Interviewer: What surface of the target does this binder cover?

Designer: A mostly helical patch, with adjoining loops, on a putative transcriptional regulator with C-terminal CBS domains from Alphaproteobacteria. It mixes hydrophobic side chains with serines and charged residues. The binder is a nanobody.

Interviewer: The target sequence is: MDMRKLVGRNARKIREKAGLTQEQLAEISGFSQQYISGLEKGRRNPTIVTLYELASALRVNHVELVRPDEQD

The starting nanobody, numbered sequentially along its chain, is: EVQLVESGGGLVQPGGSLTLSCAASGFTFSEQNMAWYRQAPGKKRELVAGIFYSGIIKYADSVKGRFTISRDNAKNSVYLQMNSLRAEDTAVYYCAAIILLDRRYKVLRIYWGQGTLVTVSS

Backbone model:
Amino acid sequence: MDMRKLVGRNARKIREKAGLTQEQLAEISGFSQQYISGLEKGRRNPTIVTLYELASALRVNHVELVRPDEQD
Amino acid sequence: EVQLVESGGGLVQPGGSLTLSCAASGFTFSEQNMAWYRQAPGKKRELVAGIFYSGIIKYADSVKGRFTISRDNAKNSVYLQMNSLRAEDTAVYYCAAIILLDRRYKVLRIYWGQGTLVTVSS
Repeated sequence: MDMRKLVGRNARKIREKAGLTQEQLAEISGFSQQYISGLEKGRRNPTIVTLYELASALRVNHVELVRPDEQD
Repeated sequence: EVQLVESGGGLVQPGGSLTLSCAASGFTFSEQNMAWYRQAPGKKRELVAGIFYSGIIKYADSVKGRFTISRDNAKNSVYLQMNSLRAEDTAVYYCAAIILLDRRYKVLRIYWGQGTLVTVSS
């Protein structure tokens, strides 16, 4: 299981369900669009605090960002 | 209907202070993320400070230590205390609400106020 890729897939799904572009998520979360893009591609290793902040911006529990999916 | 009404902008000298206020209506205020953004001439709108329903507070690096965001849920208001103002803080400041429209499907929408002008000049 690649946790960075898992988090990236979860973040993308949650953002898309919320009706947000990457730029809009960056705007509401305070992270750069470049950071959001890299995160969703599994190229970033976010801290637990970063996950909590991102989840709060997306209005989900931070557990949802680490929830296993069927790709792993 | 969601309404956000900013006030408190004006002309101030470098080193001075201003307090911006935003009165909100048309939604359950305490449950939503609130923020201040600014847009200087020729620049993209940027986050200045956010105060999330969860208690998270975020600041742009350029304002950390000088600006303080707060909210008063009894008054449905969010505030931005701006201290040690600099010429580069000159911008139109916008109140924003990031509202969860559908708790079941987690749909979000951003609502903007009309903006209030802050000018920092000698």

What kind of evidence do we have?

Designer: Every structure and binding effect here is a computed prediction, and none is an experimental measurement. Each design is built on the incumbent, the best so far, and compared with it.

Interviewer: Would L108D hurt the binder's grip on the target?

Designer: Yes, predicted binding is far weaker. In CDR3, Leu108 rests against the target's Ala18, Leu20, Leu58 and Arg59, and its backbone hydrogen-bonds to that of Ala18. The variant has no reliable bound structure, but a charge probably fares badly in such hydrophobic surroundings.

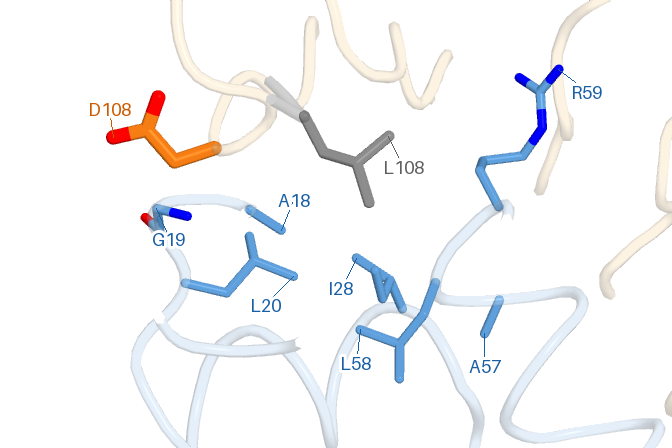
L108D is overlaid on the incumbent's pose, with the old side chain gray, the new one orange, and target residues including Ala18, Leu20 and Leu58 blue. Each close-up shows one of several predicted models, with close polar atoms joined by dashes; the text counts only contacts that most of the models share.

Interviewer: Claim: Y53V+L108K is a better binder than the incumbent. Agree or disagree?

Designer: Disagree; it is predicted to bind far worse. Tyr53 in CDR2 normally lies against the target's Ser56 and Arg59, while lysine brings another charge to the binder's position 108. The new contacts are uncertain, and this design alone cannot separate the two substitutions.

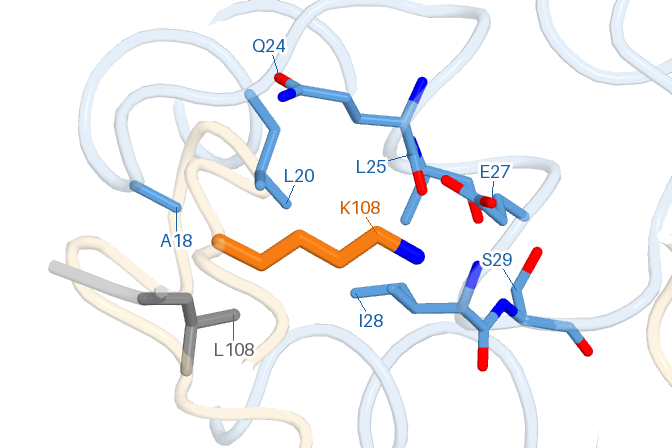
L108K is overlaid on the incumbent's pose, with target residues including Ala18, Leu20 and Ile28.

Interviewer: If we swap in F52M+S54Q, does the binder hold on any differently?

Designer: Yes, it loses some hold in the model. In CDR2, Phe52 contacts the target's Ser56 and Ala57, whereas methionine keeps only Ser56. The binder's Ser54 hydrogen-bonds to that same serine, which glutamine merely grazes. Packing is also lost between the binder's Tyr53, Ile56 and Lys106 and the target's Ser56, Glu53 and Val60, respectively. Either substitution could be responsible.

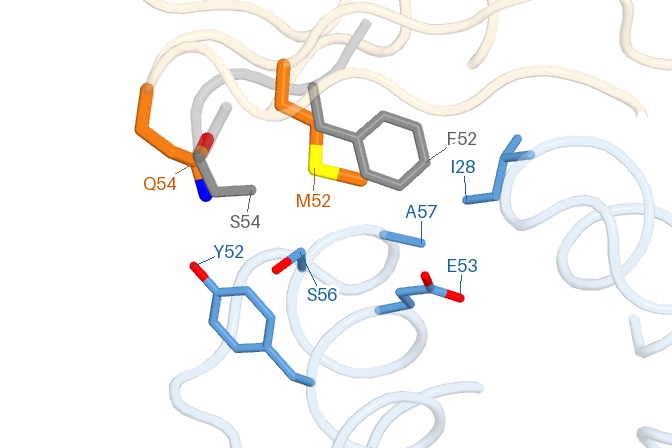
F52M+S54Q is shown with target residues including Glu53, Ser56 and Ala57.

Interviewer: Does K58Y+V107Y give better affinity than the incumbent has?

Designer: No, much poorer predicted affinity. Lys58 in CDR2 forms a salt bridge with the target's Glu53 and a hydrogen bond to its Ser29 backbone, while Val107 in CDR3 only brushes the target's Lys17 and Ala18. The variant cannot be placed with confidence. Losing the charge pair is a plausible cause, though added bulk at either position may matter.

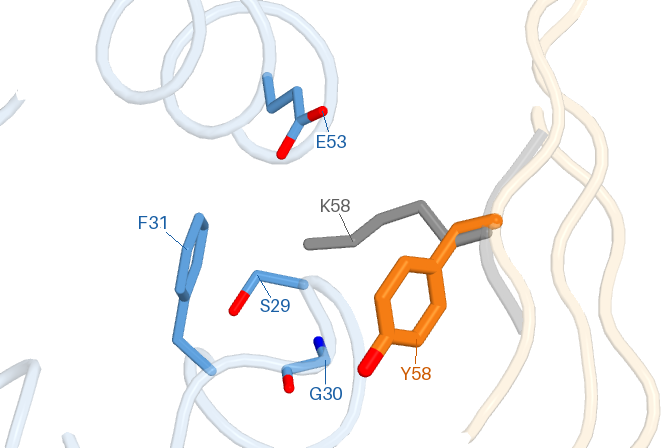
K58Y is overlaid on the incumbent's pose beside the target's Ser29, Gly30, Phe31 and Glu53.

Interviewer: Would N33D+V107S weaken the grip?

Designer: Yes, the expected loss is large. Asn33 in CDR1 hydrogen-bonds to the backbone of the target's Ser56. Aspartate has a similar shape but lacks the amide donor, which could break that bond. No dependable structure confirms this, and serine at the binder's lightly engaged position 107 may contribute.

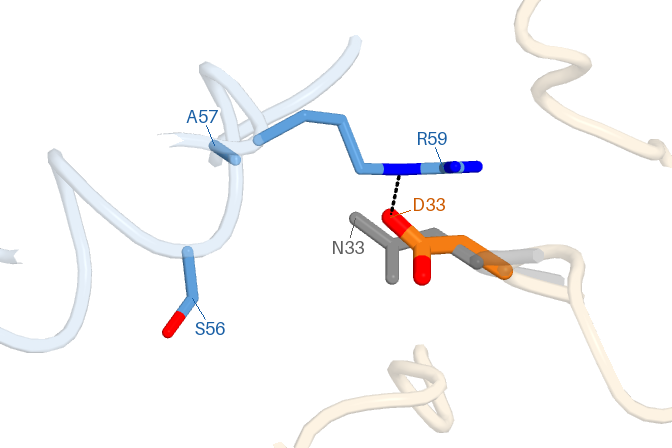
N33D is shown with the target's Ser56, Ala57 and Arg59.

Interviewer: Suppose I claim V107A+I110Y beats the incumbent. Do you agree?

Designer: I disagree; computed binding is worse. Ile110 in CDR3 meets the target's Ile28, a pairing of aliphatic side chains that a larger tyrosine might disturb. Alanine also trims the binder's Val107, and with the bound arrangement unresolved, I cannot assign the loss to either.

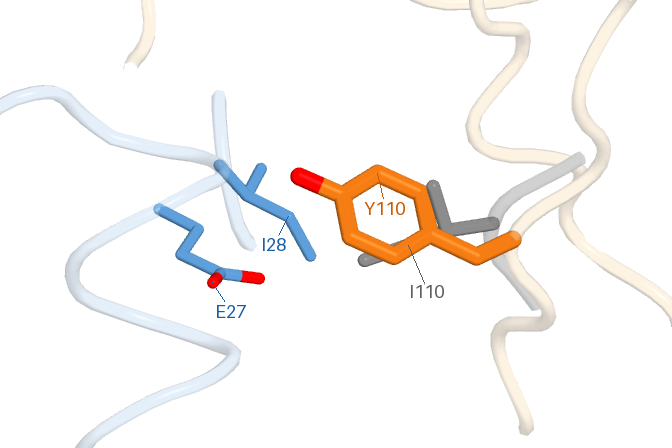
I110Y is shown with the target's Glu27 and Ile28.

Interviewer: With F52D swapped in, does the hold change?

Designer: Yes, it falls sharply in the prediction. The binder gives up the ring covering the target's Ser56 and Ala57, and no trustworthy complex emerges. A short carboxylate would probably cover less surface and be costly to remove from water.

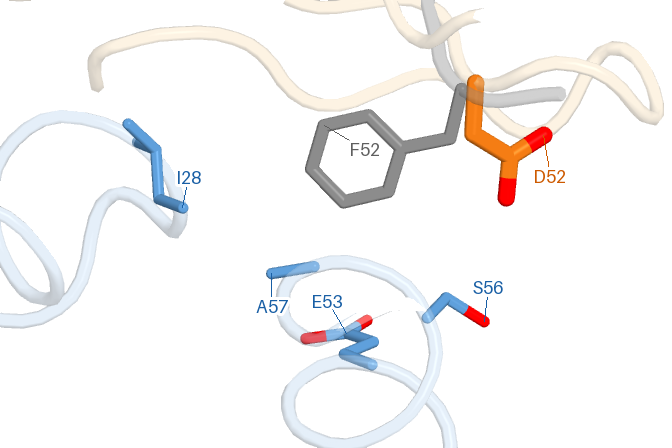
F52D is overlaid on the incumbent's pose near the target's Ile28, Glu53, Ser56 and Ala57.

Interviewer: Does L100Y improve affinity?

Designer: No, modelled affinity is poorer. Leu100 in CDR3 leans on the target's Arg59. Tyrosine can stack with arginine, but the ring may not fit here. That is tentative, since the variant's placement is uncertain.

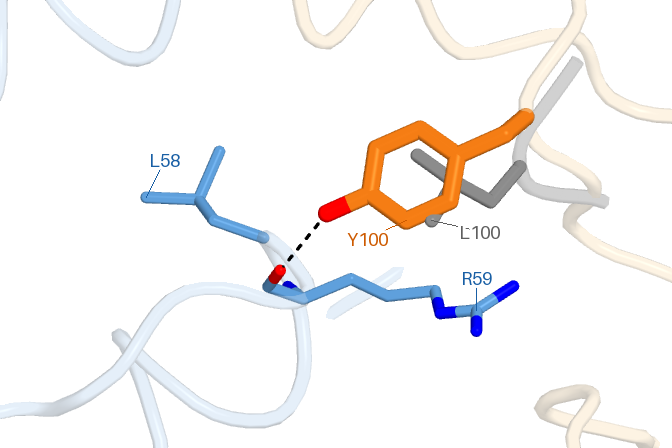
L100Y is shown with the target's Leu58 and Arg59.

Interviewer: Would Y53F hurt the grip?

Designer: Yes, it is predicted to weaken binding. Without the hydroxyl, the binder's ring still meets the target's Arg59 but no longer its Ser56. Whether that lost contact causes the decline is unclear.

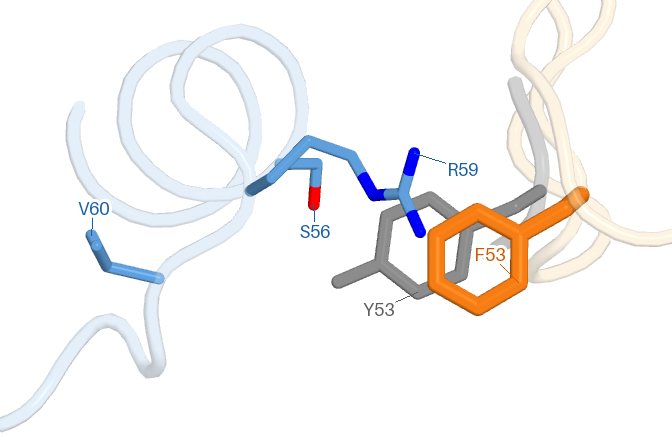
Y53F is shown with the target's Ser56, Arg59 and Val60.

Interviewer: Claim: L108M binds better than the incumbent. Agree or disagree?

Designer: Disagree; it is expected to bind worse, though the drop is smaller than with aspartate. Its contacts cannot be read reliably. Methionine is still hydrophobic, so I infer that the site around the target's Leu20 and Leu58 also prefers leucine's branched shape.

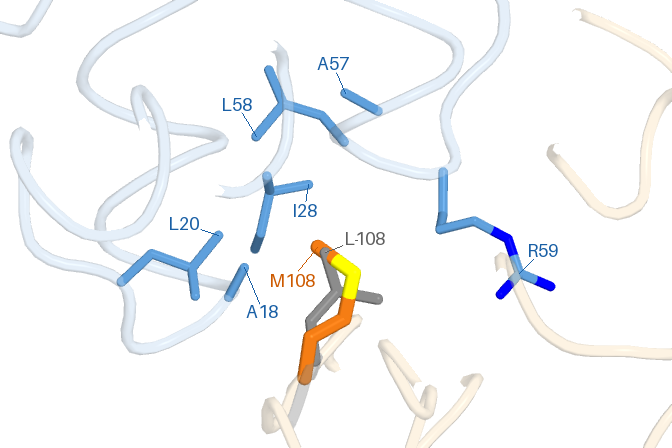
L108M is shown with target residues including Ala18, Leu20, Leu58 and Arg59.

Interviewer: If we swap in L100I, does the binder hold on differently?

Designer: Yes, its modelled hold is weaker. Isoleucine sits against the target's Arg59 as leucine does, so the contacts do not explain the loss. The starting design remains the incumbent.

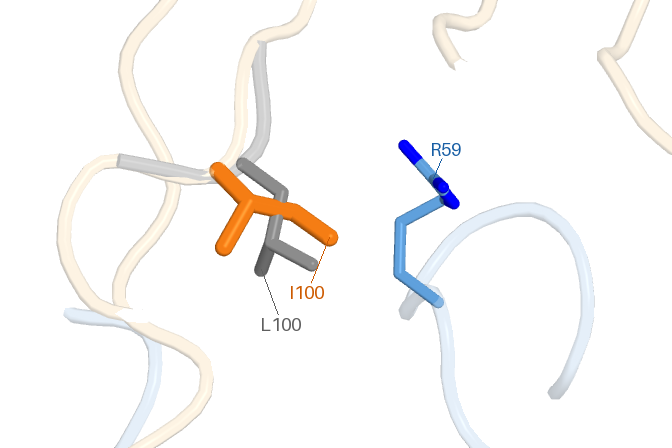
L100I is shown with the target's Arg59.

Interviewer: Does Y53V alone give better affinity than the incumbent has?

Designer: Yes, better predicted affinity, and it becomes the incumbent. Valine keeps contact with the target's Arg59 and gives up its Ser56. Elsewhere, the binder's Lys58 gains packing against the target's Ser29, and the binder's Arg103 is no longer near Arg59, which may ease repulsion between positive charges.

Phenylalanine loses the same serine contact and fares worse, so those wider adjustments are the likelier explanation. This result also points to L108K as the liability in Y53V+L108K.

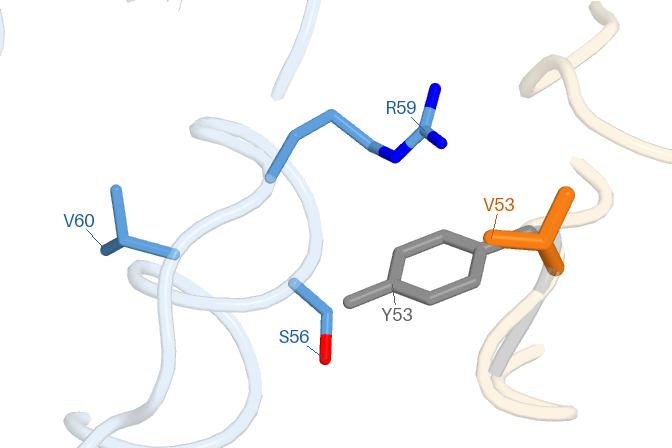
Y53V is shown with the target's Ser56, Arg59 and Val60.

Interviewer: Would adding N33Y hurt this incumbent's grip?

Designer: Yes, computed binding is far weaker. The binder's small amide, bonded to the backbone of the target's Ser56, becomes a bulky ring, and no convincing bound structure results. Together with the aspartate design, this suggests a need for a compact, neutral hydrogen-bond donor.

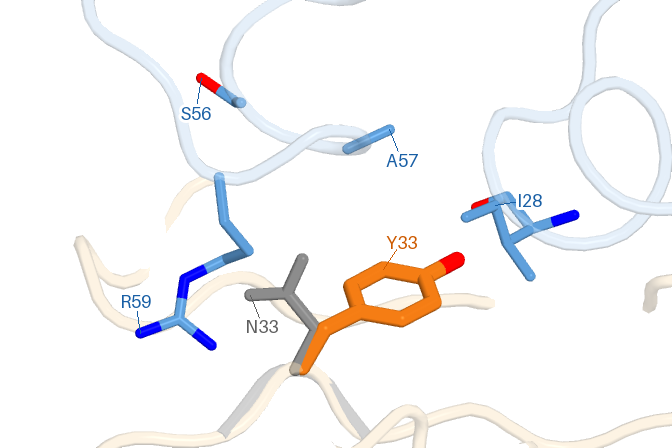
N33Y is overlaid on the incumbent's pose near the target's Ile28, Ser56, Ala57 and Arg59.

Interviewer: My claim is that F52V makes a better binder. Agree or disagree?

Designer: Disagree; it is predicted to bind far worse. Its placement is doubtful, but valine is probably too short to replace the ring over the target's Ser56 and Ala57. The methionine and aspartate designs also fit a preference for a broad aromatic face.

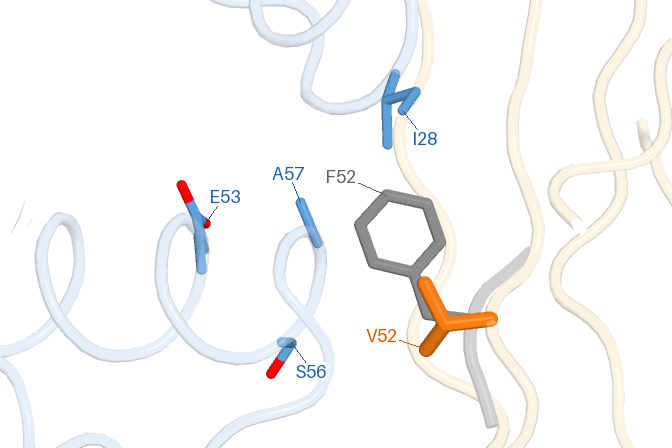
F52V is shown with the target's Ile28, Glu53, Ser56 and Ala57.

Interviewer: If we swap in Y105T, does the hold change?

Designer: Yes, it holds on better in the model, so Y105T joins Y53V in the incumbent. At this CDR3 position, tyrosine and threonine both just skim the target's Lys17, leaving the gain unexplained by contacts.

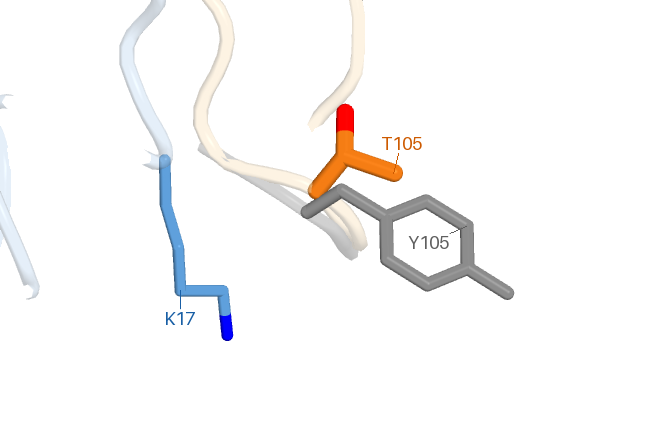
Y105T is shown with the target's Lys17.

Interviewer: Does I56L+K106G give better affinity than that incumbent?

Designer: Yes, expected affinity is better, and both substitutions are kept. In CDR2, Leu56 retains isoleucine's packing against the target's Tyr52 and Glu53 and also reaches its Ser56. In CDR3, the incumbent's Lys106 hydrogen-bonds to the target's Arg59 backbone and contacts its Val60. Glycine gives those up and only brushes the target's Lys17 and Ala18.

Meanwhile, the binder's Ser54 gains a hydrogen bond and packing with the target's Tyr52, and framework Leu47 settles against the target's Gly30. A closer fit around CDR2 may outweigh the lysine's lost contacts, but neither substitution can be credited alone.

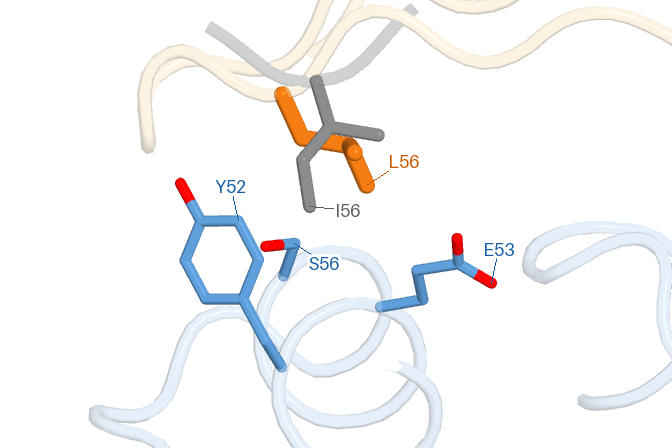
I56L is shown with the target's Tyr52, Glu53 and Ser56.

Interviewer: Which design ranks best overall?

Designer: Y53V+I56L+Y105T+K106G, which is predicted to bind far better than the start and has a confidently modelled interface. Its sequence is: EVQLVESGGGLVQPGGSLTLSCAASGFTFSEQNMAWYRQAPGKKRELVAGIFVSGLIKYADSVKGRFTISRDNAKNSVYLQMNSLRAEDTAVYYCAAIILLDRRTGVLRIYWGQGTLVTVSS

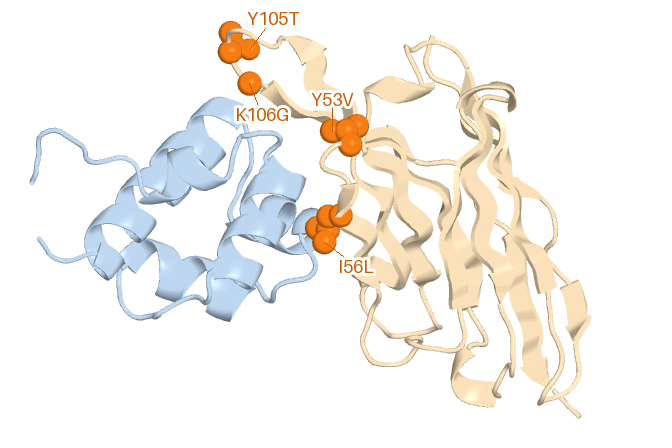
The whole final complex is shown with the target pale blue, the binder pale orange, and the side chains that differ from the start as orange spheres.

Interviewer: What does this target want from a binder?

Designer: The predictions favor leucine at binder position 108, among the target's Ala18, Leu20 and Leu58, and phenylalanine at binder position 52, over the target's Ser56 and Ala57. Against the target's Arg59, they prefer the binder's Leu100 to isoleucine or tyrosine, and its Val53 to tyrosine or phenylalanine.

Among polar contacts, they favor the binder's Asn33 for the target's Ser56 backbone. Evidence from paired substitutions also supports the binder's Lys58 opposite the target's Glu53, and a small hydrogen-bonding serine at binder position 54. Framework Tyr37, Arg45 and Trp112 engage the target's Glu27, though no design tests them. The preferred binder also has Thr105 at the edge of the interface, and Leu56 together with Gly106.

The predictions argue against charge at the binder's positions 52 and 108, against shrinking its Phe52, and against bulk at its position 33. Even conservative replacements of its Leu100 and Leu108 are expected to cost affinity.